Biochemist: The target is an HTH marR-type domain-containing protein from Paenarthrobacter.

Target sequence: MGTMPRLVPPNSGWSDSLEIAIQCFGSGPKNMVIAFLQRNPNSFRSEIAEGTGLKAATLQNQIDHLLEWGVIESDIPTDKRGRGRASRYSADSERISLLLDALREYLLGADQLDK

Starting binder: QPPMDEDDIVYEGIKIFREREGISREEAFRIGMRAADILDERGIPLTPETYIAAMAEAYAEARQ

Predicted complex (target, then binder):
């Protein structure tokens, strides 16, 4: 469950993937994290902070949401982290592509192709 | 008081150790994971000093 409220369109015409895509790709900070991790896989949180300029608390919120949505992955499961085991993060290109497809189809009207 | 952020301790320790020993990022990460195991096994609290010392011990193990 995300800690950030979902966008709720007036008439529920948005799929879950579209709702996630809008929240994710409509956020400058989330885009910054994704772009950094595409270029720098297996990065520690501190490296993401250095590369993006995001402050620690803000960055943790972005990571939490991106993990929840499957947009990024941790190399150590959160429930199995012990003291001294810091996660490294990578972007999930397949998941990102799926979300981008949903957004593209919506924005371009491709989901309304004549049958 | 909340402890120092554990992610910062680990990242800084790995960074210091890489600079000092001249090893690869992935080798330092593996040594860092073994260092965490050492601290857990011995019940030693995680601090910047204990993490770096555990990394040194883990590194010595790896070279045997």
């Amino acid at each position: 469950m995300g800690t950030m409220p979902r966008l709720v369109p007036p008439n529920s015409g948005w799929s879950d993937s579209l709702e996630i895509a809008i929240q994710c790709f409509g956020s400058g900070p989330k885009n910054m994290v994704i772009a950094f991790l595409q270029r720098n896989p297996n990065s520690f949180r501190s490296e993401i902070a250095e590369g993006t300029g995001l402050k620690a608390a803000t960055l943790q919120n972005q990571i939490d949401h991106l993990l929840e949505w499957g947009v990024i992955e941790s190399d150590i499961p959160t429930d199995k982290r012990g003291r001294g085991r810091a996660s490294r993060y990578s972007a999930d290109s397949e998941r990102i592509s799926l979300l981008l497809d949903a957004l593209r189809e919506y924005l371009l009207g491709a989901d309304q192709l004549d049958k | 008081q909340p402890p120092m952020d554990e992610d910062d301790i680990v990242y800084e320790g790995i960074k210091i150790f890489r600079e000092r020993e001249g090893i690869s990022r992935e080798e330092a990460f593996r040594i860092g994971m073994r260092a965490a195991d050492i601290l857990d096994e011995r019940g030693i609290p995680l601090t910047p000093e204990t993490y770096i010392a555990a990394m040194a011990e883990a590194y010595a193990e790896a070279r045997q």

Structural biologist: The structures and outcomes we discuss all come from computation, not experiment.

Biochemist: The first trial puts arginine in place of the binder's Glu26, which forms a salt bridge from helix 2 to the target's Arg88. Is the predicted binding stronger or weaker?

Structural biologist: Far weaker, and the binder cannot be placed reliably. Reversing the charge probably turns attraction to Arg88 into repulsion. The starting design remains the parent, our best so far.

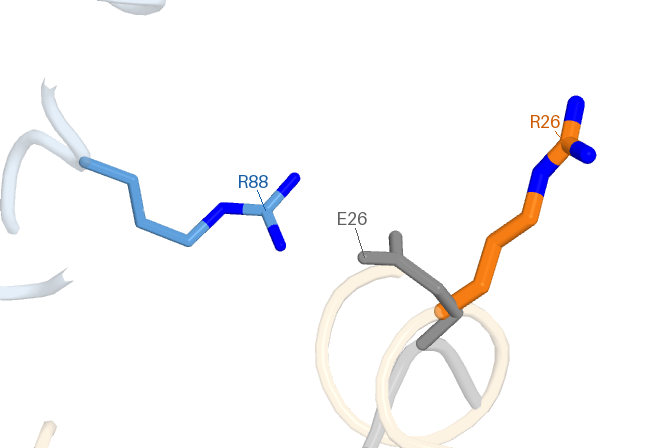
Arginine in place of Glu26 by the target's Arg88, with the old side chain gray, the new one orange and the target's residues blue. Throughout, dashed lines are the polar contacts of just the one model drawn; the discussion ignores those that don't recur across predictions.

Biochemist: Next is glutamate in place of Ala36, in helix 2, which rests against the target's Gly84 and Arg85. Does that compromise predicted binding?

Structural biologist: Yes, severely, and no dependable pose emerges. Despite the nearby arginine, there may be room only for a small side chain against this loop.

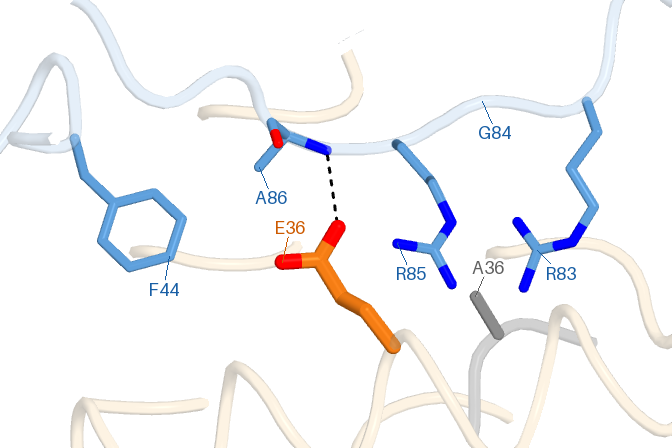
Glutamate in place of Ala36, with the target's Phe44 and Arg83 through Ala86.

Biochemist: Now aspartate in place of Glu6 and serine in place of Phe29. Glu6, in helix 1, grazes the target's Gly82 through Gly84, while Phe29, in helix 2, packs against its Phe44 and Arg88. Does the modelled binder hold on as well?

Structural biologist: No, less well. Asp6 still brushes the loop, Ser29 scarcely reaches either partner, and the binder's Asp8 loses its hydrogen bond to the target's Ser46. Lost nonpolar packing is a plausible cause, though either substitution could contribute.

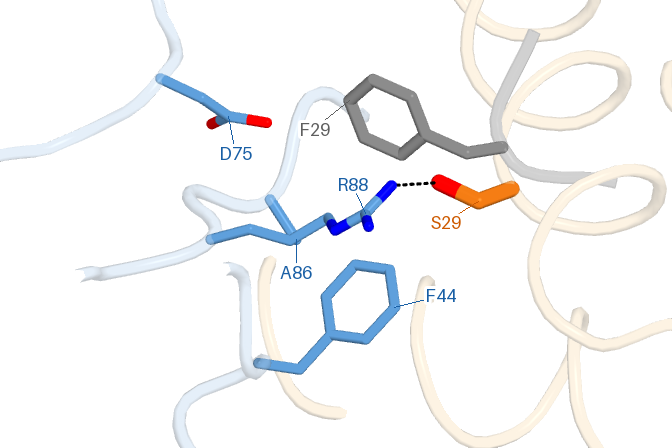
Serine in place of Phe29, with the target's Phe44, Asp75, Ala86 and Arg88.

Biochemist: How does the binder fare with glutamate in place of Asp8 and leucine in place of Ile52? Asp8, in helix 1, pairs with the target's Arg45 and hydrogen-bonds to its Ser46. Ile52, in helix 3, has no steady target contact.

Structural biologist: It is predicted to fare better, so both substitutions enter the parent. Glu8 keeps the salt bridge without the hydrogen bond, Leu52 stays off the interface, and the binder's Tyr11 stops packing on the target's Glu50. These contacts don't explain the gain, and neither substitution can take sole credit.

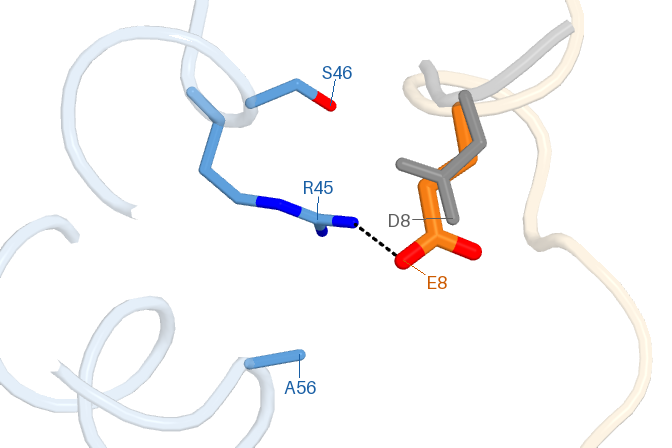
Glutamate in place of Asp8, with the target's Arg45, Ser46 and Ala56.

Biochemist: In this parent, Asp40 in helix 2 lies against the target's Arg83 and forms salt bridges with it and Arg85. Does glutamate in place of Asp40 hurt or help?

Structural biologist: It helps predicted binding and is carried forward. The partners are unchanged, so perhaps the longer side chain brings its carboxylate to the arginines more comfortably.

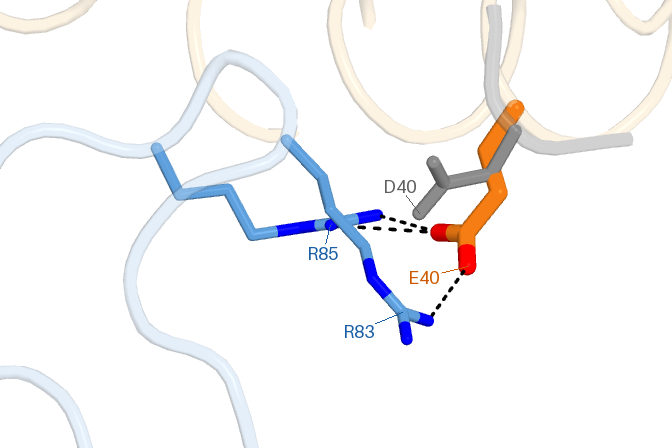
Glutamate in place of Asp40, with the target's Arg83 and Arg85.

Biochemist: Take valine in place of Phe29, which meets the target's Phe44 and Arg88, with phenylalanine in place of Leu46, a binder loop residue touching the target's Gly84. Does predicted binding rise?

Structural biologist: No, it is about flat, and the parent stays. Both new residues keep the old partners, suggesting that position 29 can provide nonpolar packing without an aromatic ring.

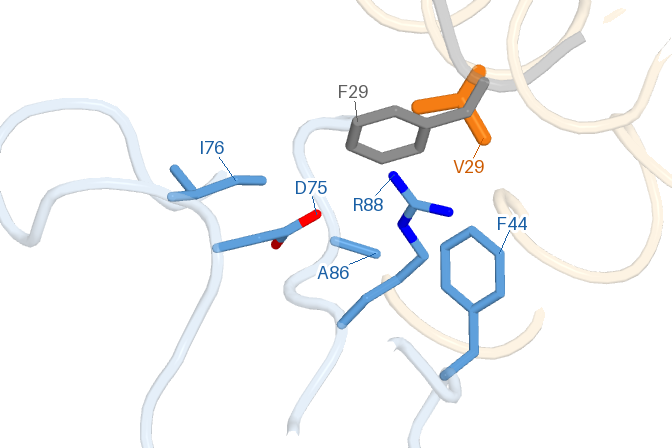
Valine in place of Phe29, with the target's Phe44, Asp75, Ile76, Ala86 and Arg88.

Biochemist: Now aspartate in place of Met33, with phenylalanine in place of Leu46. Met33, in helix 2, packs against the target's Ile76 and Arg85, and Leu46 against its Gly84. Stronger or weaker?

Structural biologist: Much weaker in the prediction. Asp33 gains a backbone hydrogen bond with Arg85 and a salt bridge to Arg88, while Phe46 stays on Gly84. The binder's Asp7 adds polar contacts with the target's Arg45 and Ser46, but its Val10 leaves Gly84. The new polar contacts may not repay the lost packing on Ile76 and the cost of stripping water from a carboxylate.

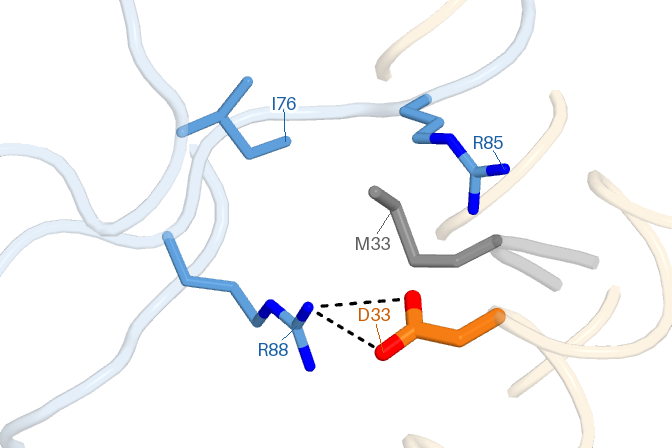
Aspartate in place of Met33, with the target's Ile76, Arg85 and Arg88.

Biochemist: Does alanine in place of Glu19 compromise binding? That helix 1 residue makes no lasting contact with the target.

Structural biologist: No, it roughly matches the parent in the prediction and isn't kept. Ala19 also stays clear of the target, so this charge seems to matter little.

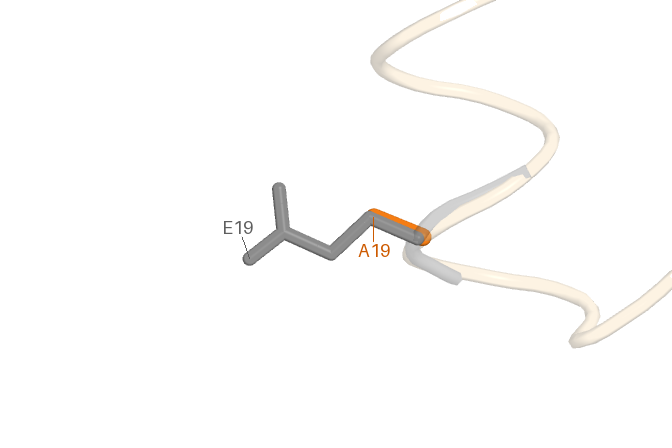
Alanine in place of Glu19, with no target residue close enough to draw.

Biochemist: Next, isoleucine in place of Val10 and phenylalanine in place of Leu46. Both old residues touch the target's Gly84, and Val10, in helix 1, also meets its Ala86. Does the binder hold on as well?

Structural biologist: No, its predicted hold is far poorer. Both keep their partners, and Ile10 also reaches the target's Arg85. The binder's Tyr11 regains packing on the target's Glu50, but its Glu8 loses the bridge to the target's Arg45. Extra bulk against the loop may displace helix 1, though I can't separate the substitutions.

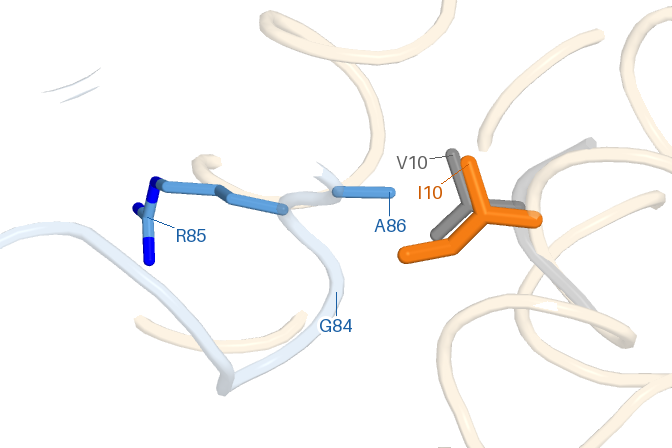
Isoleucine in place of Val10, with the target's Gly84, Arg85 and Ala86.

Biochemist: How does methionine in place of Glu40 fare? That glutamate bridges to the target's Arg83 and Arg85.

Structural biologist: Worse, by the prediction. Met40 still lies against Arg83, but the salt bridges vanish, and the binder's Ala36 slips off Arg85. Length apparently isn't enough here without the negative charge.

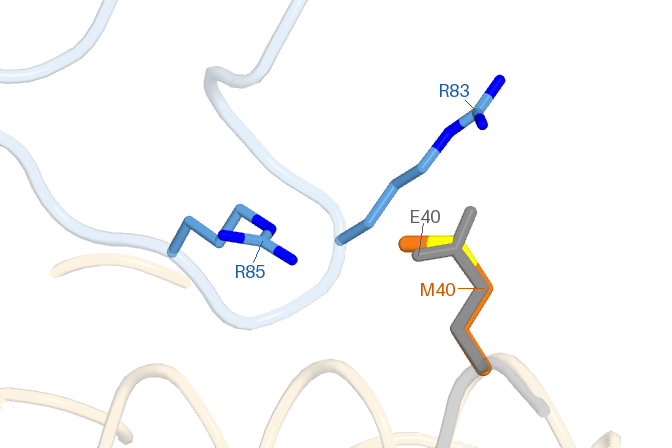
Methionine in place of Glu40, with the target's Arg83 and Arg85.

Biochemist: Consider serine in place of Glu6 and tyrosine in place of Glu26. Glu6 now hydrogen-bonds to the backbone of the target's Arg83, and Glu26 pairs with its Arg88. Does this hurt or help?

Structural biologist: It hurts predicted binding. Ser6 touches the target's Gly82 and hydrogen-bonds to the backbone of Arg83 and Gly84, while Tyr26 finds no steady partner. The binder's Asp7 and Tyr11 gain contacts with the target's Arg45 and Glu50, respectively. Losing the Arg88 bridge may outweigh all that, consistent with the first trial, although Ser6 could share the blame.

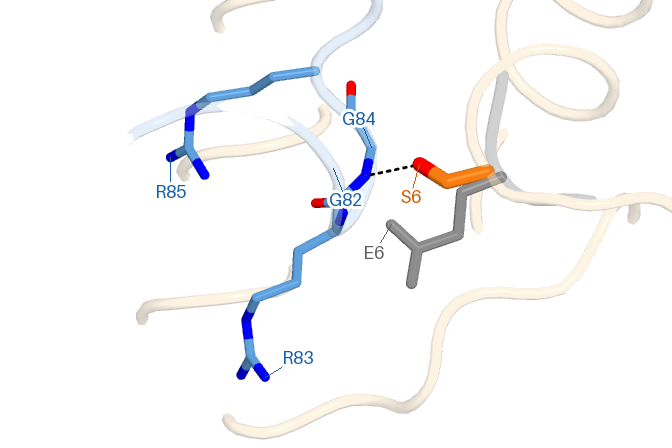
Serine in place of Glu6, with the target's Gly82 through Arg85.

Biochemist: Now lysine in place of Tyr11 and tryptophan in place of Phe29. Tyr11, in helix 1, lies across the target's Phe44, Ser46 and Glu47 and hydrogen-bonds to its Glu50. Phe29 meets its Phe44 and Arg88. Does binding rise?

Structural biologist: No, predicted binding falls sharply, with no trustworthy pose. Lysine might suit the glutamates but lacks tyrosine's broad ring, and tryptophan may crowd Phe44. Either could be responsible.

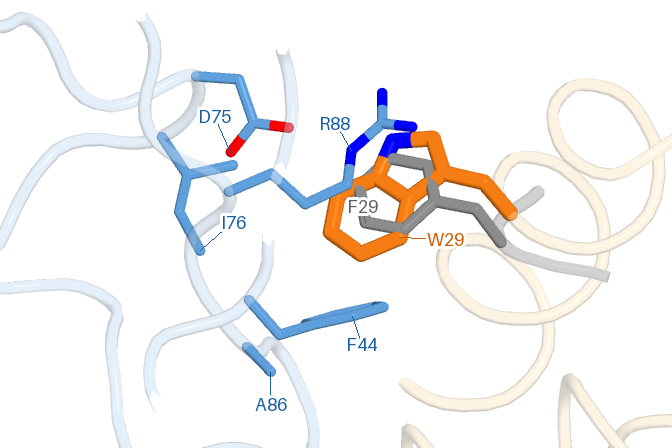
Tryptophan in place of Phe29, with the target's Phe44, Asp75, Ile76, Ala86 and Arg88.

Biochemist: Is the binder stronger or weaker with leucine in place of Pro48, which sits in helix 3 without a stable target contact?

Structural biologist: Neither; predicted binding is about equal, and the parent stands. Leu48 is also off the interface, which probably explains the indifference.

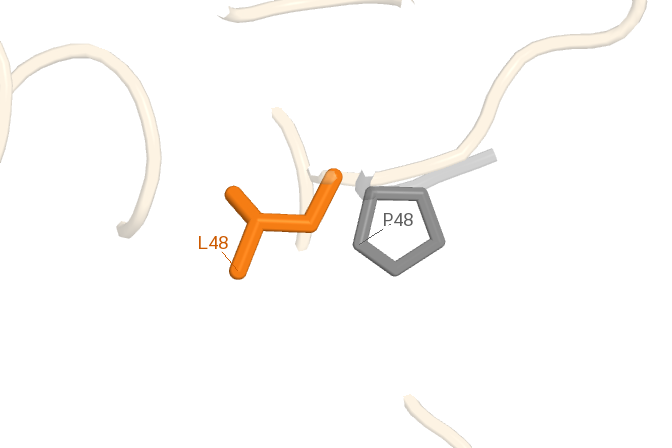
Leucine in place of Pro48, with no target residue near enough to show.

Biochemist: Asp7, in helix 1, nestles against the target's Arg45 and Ala86. Does serine in place of Asp7 compromise binding?

Structural biologist: Yes, heavily in the prediction, and the binder's position becomes uncertain. Even without a steady salt bridge in the parent, aspartate may supply both a close fit and favorable charge beside Arg45.

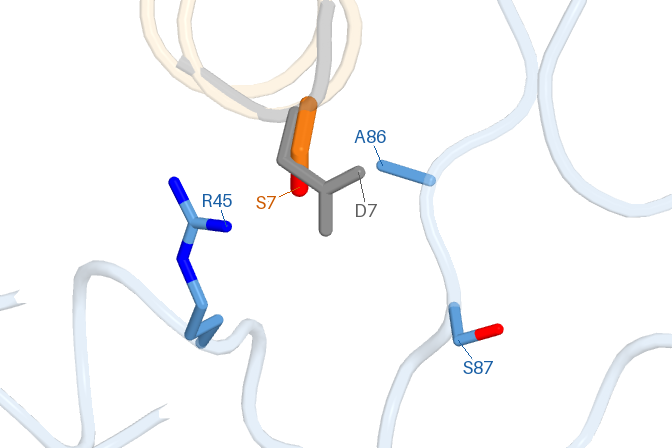
Serine in place of Asp7, laid onto the parent's pose, with the target's Arg45, Ala86 and Ser87.

Biochemist: Next come glutamine in place of Glu8, which pairs with the target's Arg45, and aspartate in place of Ala36, which rests on its Gly84 and Arg85. Does the binder hold on as well?

Structural biologist: No, it is predicted to hold far less well, and no convincing pose appears. Glutamine cannot form the salt bridge, and aspartate may fit the loop poorly, as glutamate seemed to at position 36. Their shares are unknown.

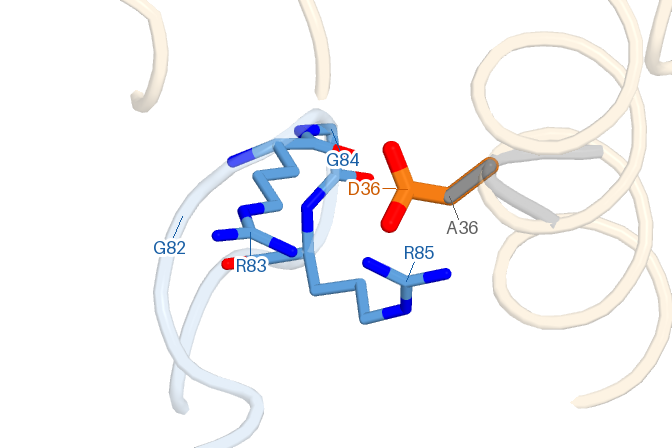
Aspartate in place of Ala36, laid onto the parent's pose, with the target's Gly82 through Arg85.

Biochemist: How about valine in place of Phe29 with serine in place of Ala56? Phe29 packs on the target's Phe44 and Arg88, while Ala56, in helix 3, has no steady partner on the target.

Structural biologist: That fares better in the prediction and becomes the parent. Val29 keeps the same partners, and Ser56 stays off the interface. The contacts don't account for the gain, and since valine's earlier pairing came out level, I can't credit it alone.

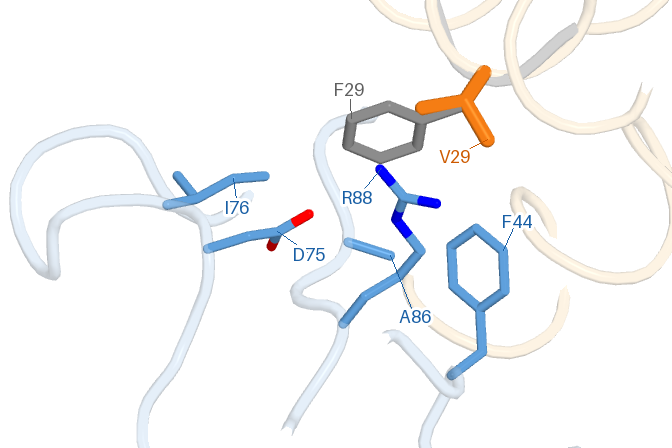
Valine in place of Phe29, shown with the target's Phe44, Asp75, Ile76, Ala86 and Arg88.

Biochemist: On this parent, take aspartate in place of Met33 and phenylalanine in place of Leu46. Met33 still meets the target's Ile76 and Arg85, and Leu46 its Gly84. Hurt or help?

Structural biologist: They hurt predicted binding. Asp33 again bonds with Arg85 and Arg88, and Phe46 touches Gly84. The binder's Glu6 and Asp7 gain hydrogen bonds to the target's backbone, but its Val10 and Tyr11 come off the target's Gly84 and Phe44, respectively. Trading packing for polar contacts again looks unfavorable.

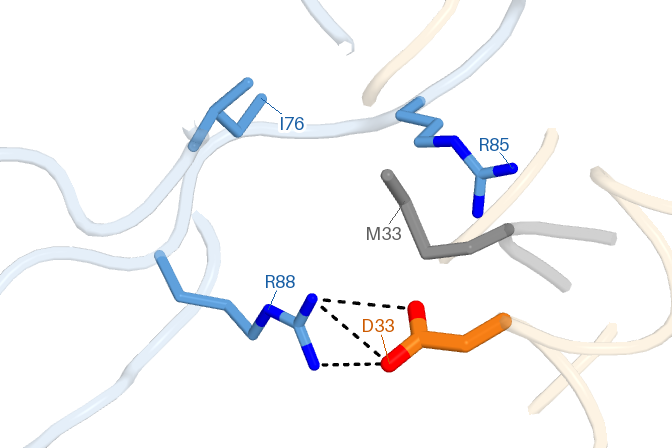
Aspartate in place of Met33, shown with the target's Ile76, Arg85 and Arg88.

Biochemist: Does isoleucine in place of Val10, with aspartate in place of Met33, raise binding? Val10 contacts the target's Gly84 and Ala86, and Met33 its Ile76 and Arg85.

Structural biologist: No, predicted binding drops greatly. Ile10 adds Arg85, and Asp33 swaps its packing for polar bonds with Arg85 and Arg88. The binder's Glu26 and Glu40 lose their bridges to Arg88 and Arg85, respectively, and its Glu6 loses the hydrogen bond to the target's Arg83. Together the substitutions seem to unsettle the fit along that loop.

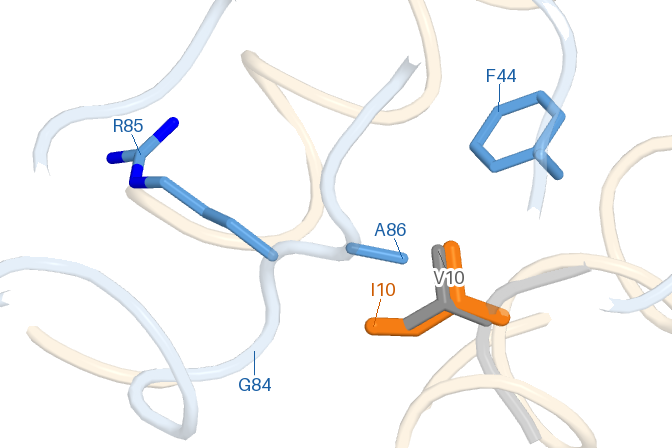
Isoleucine in place of Val10, with the target's Phe44, Gly84, Arg85 and Ala86.

Biochemist: Which design is best overall?

Structural biologist: The current parent, with Glu8, Val29, Glu40, Leu52 and Ser56. It has a confidently modelled interface and is predicted to bind far better than the start.

Final binder: QPPMDEDEIVYEGIKIFREREGISREEAVRIGMRAADILEERGIPLTPETYLAAMSEAYAEARQ

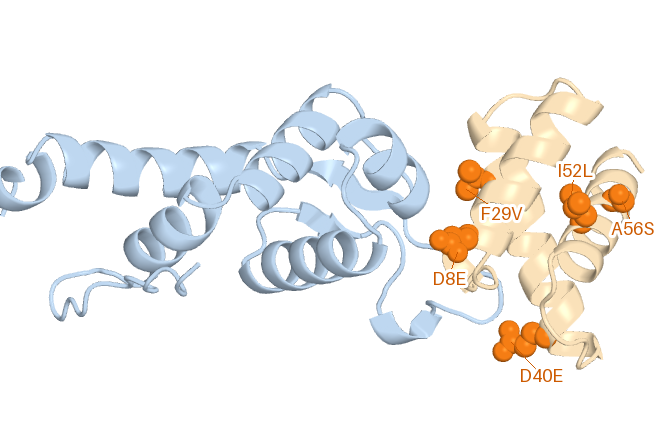
The final complex, with the target pale blue, the binder pale orange and side chains that differ from the start as orange spheres.

Biochemist: What does this target want from a binder?

Structural biologist: The predictions favor acidic side chains facing its arginines: the binder's Asp5, Asp7 and Glu8 by Arg45, Glu26 by Arg88, Asp37 by Arg85, and Glu40 by Arg83 and Arg85. Single substitutions support this at positions 7, 26 and 40.

They also favor close packing. The binder's Tyr11, Ile14 and Val29 cover the target's Phe44, Met33 meets its Ile76, and compact Val10 and Ala36 join Leu46 against its Gly84 loop. The binder's Tyr11 and Arg25 add polar links to the target's Glu50 and Glu47, respectively.

The predictions argue against removing the acids at 7, 26 or 40, or adding one at 36. Judging only from paired substitutions, they also disfavor aspartate at 33, isoleucine at 10, and serine or tryptophan at 29. Even against this arginine-rich surface, a new salt bridge seems a poor trade for snug nonpolar packing.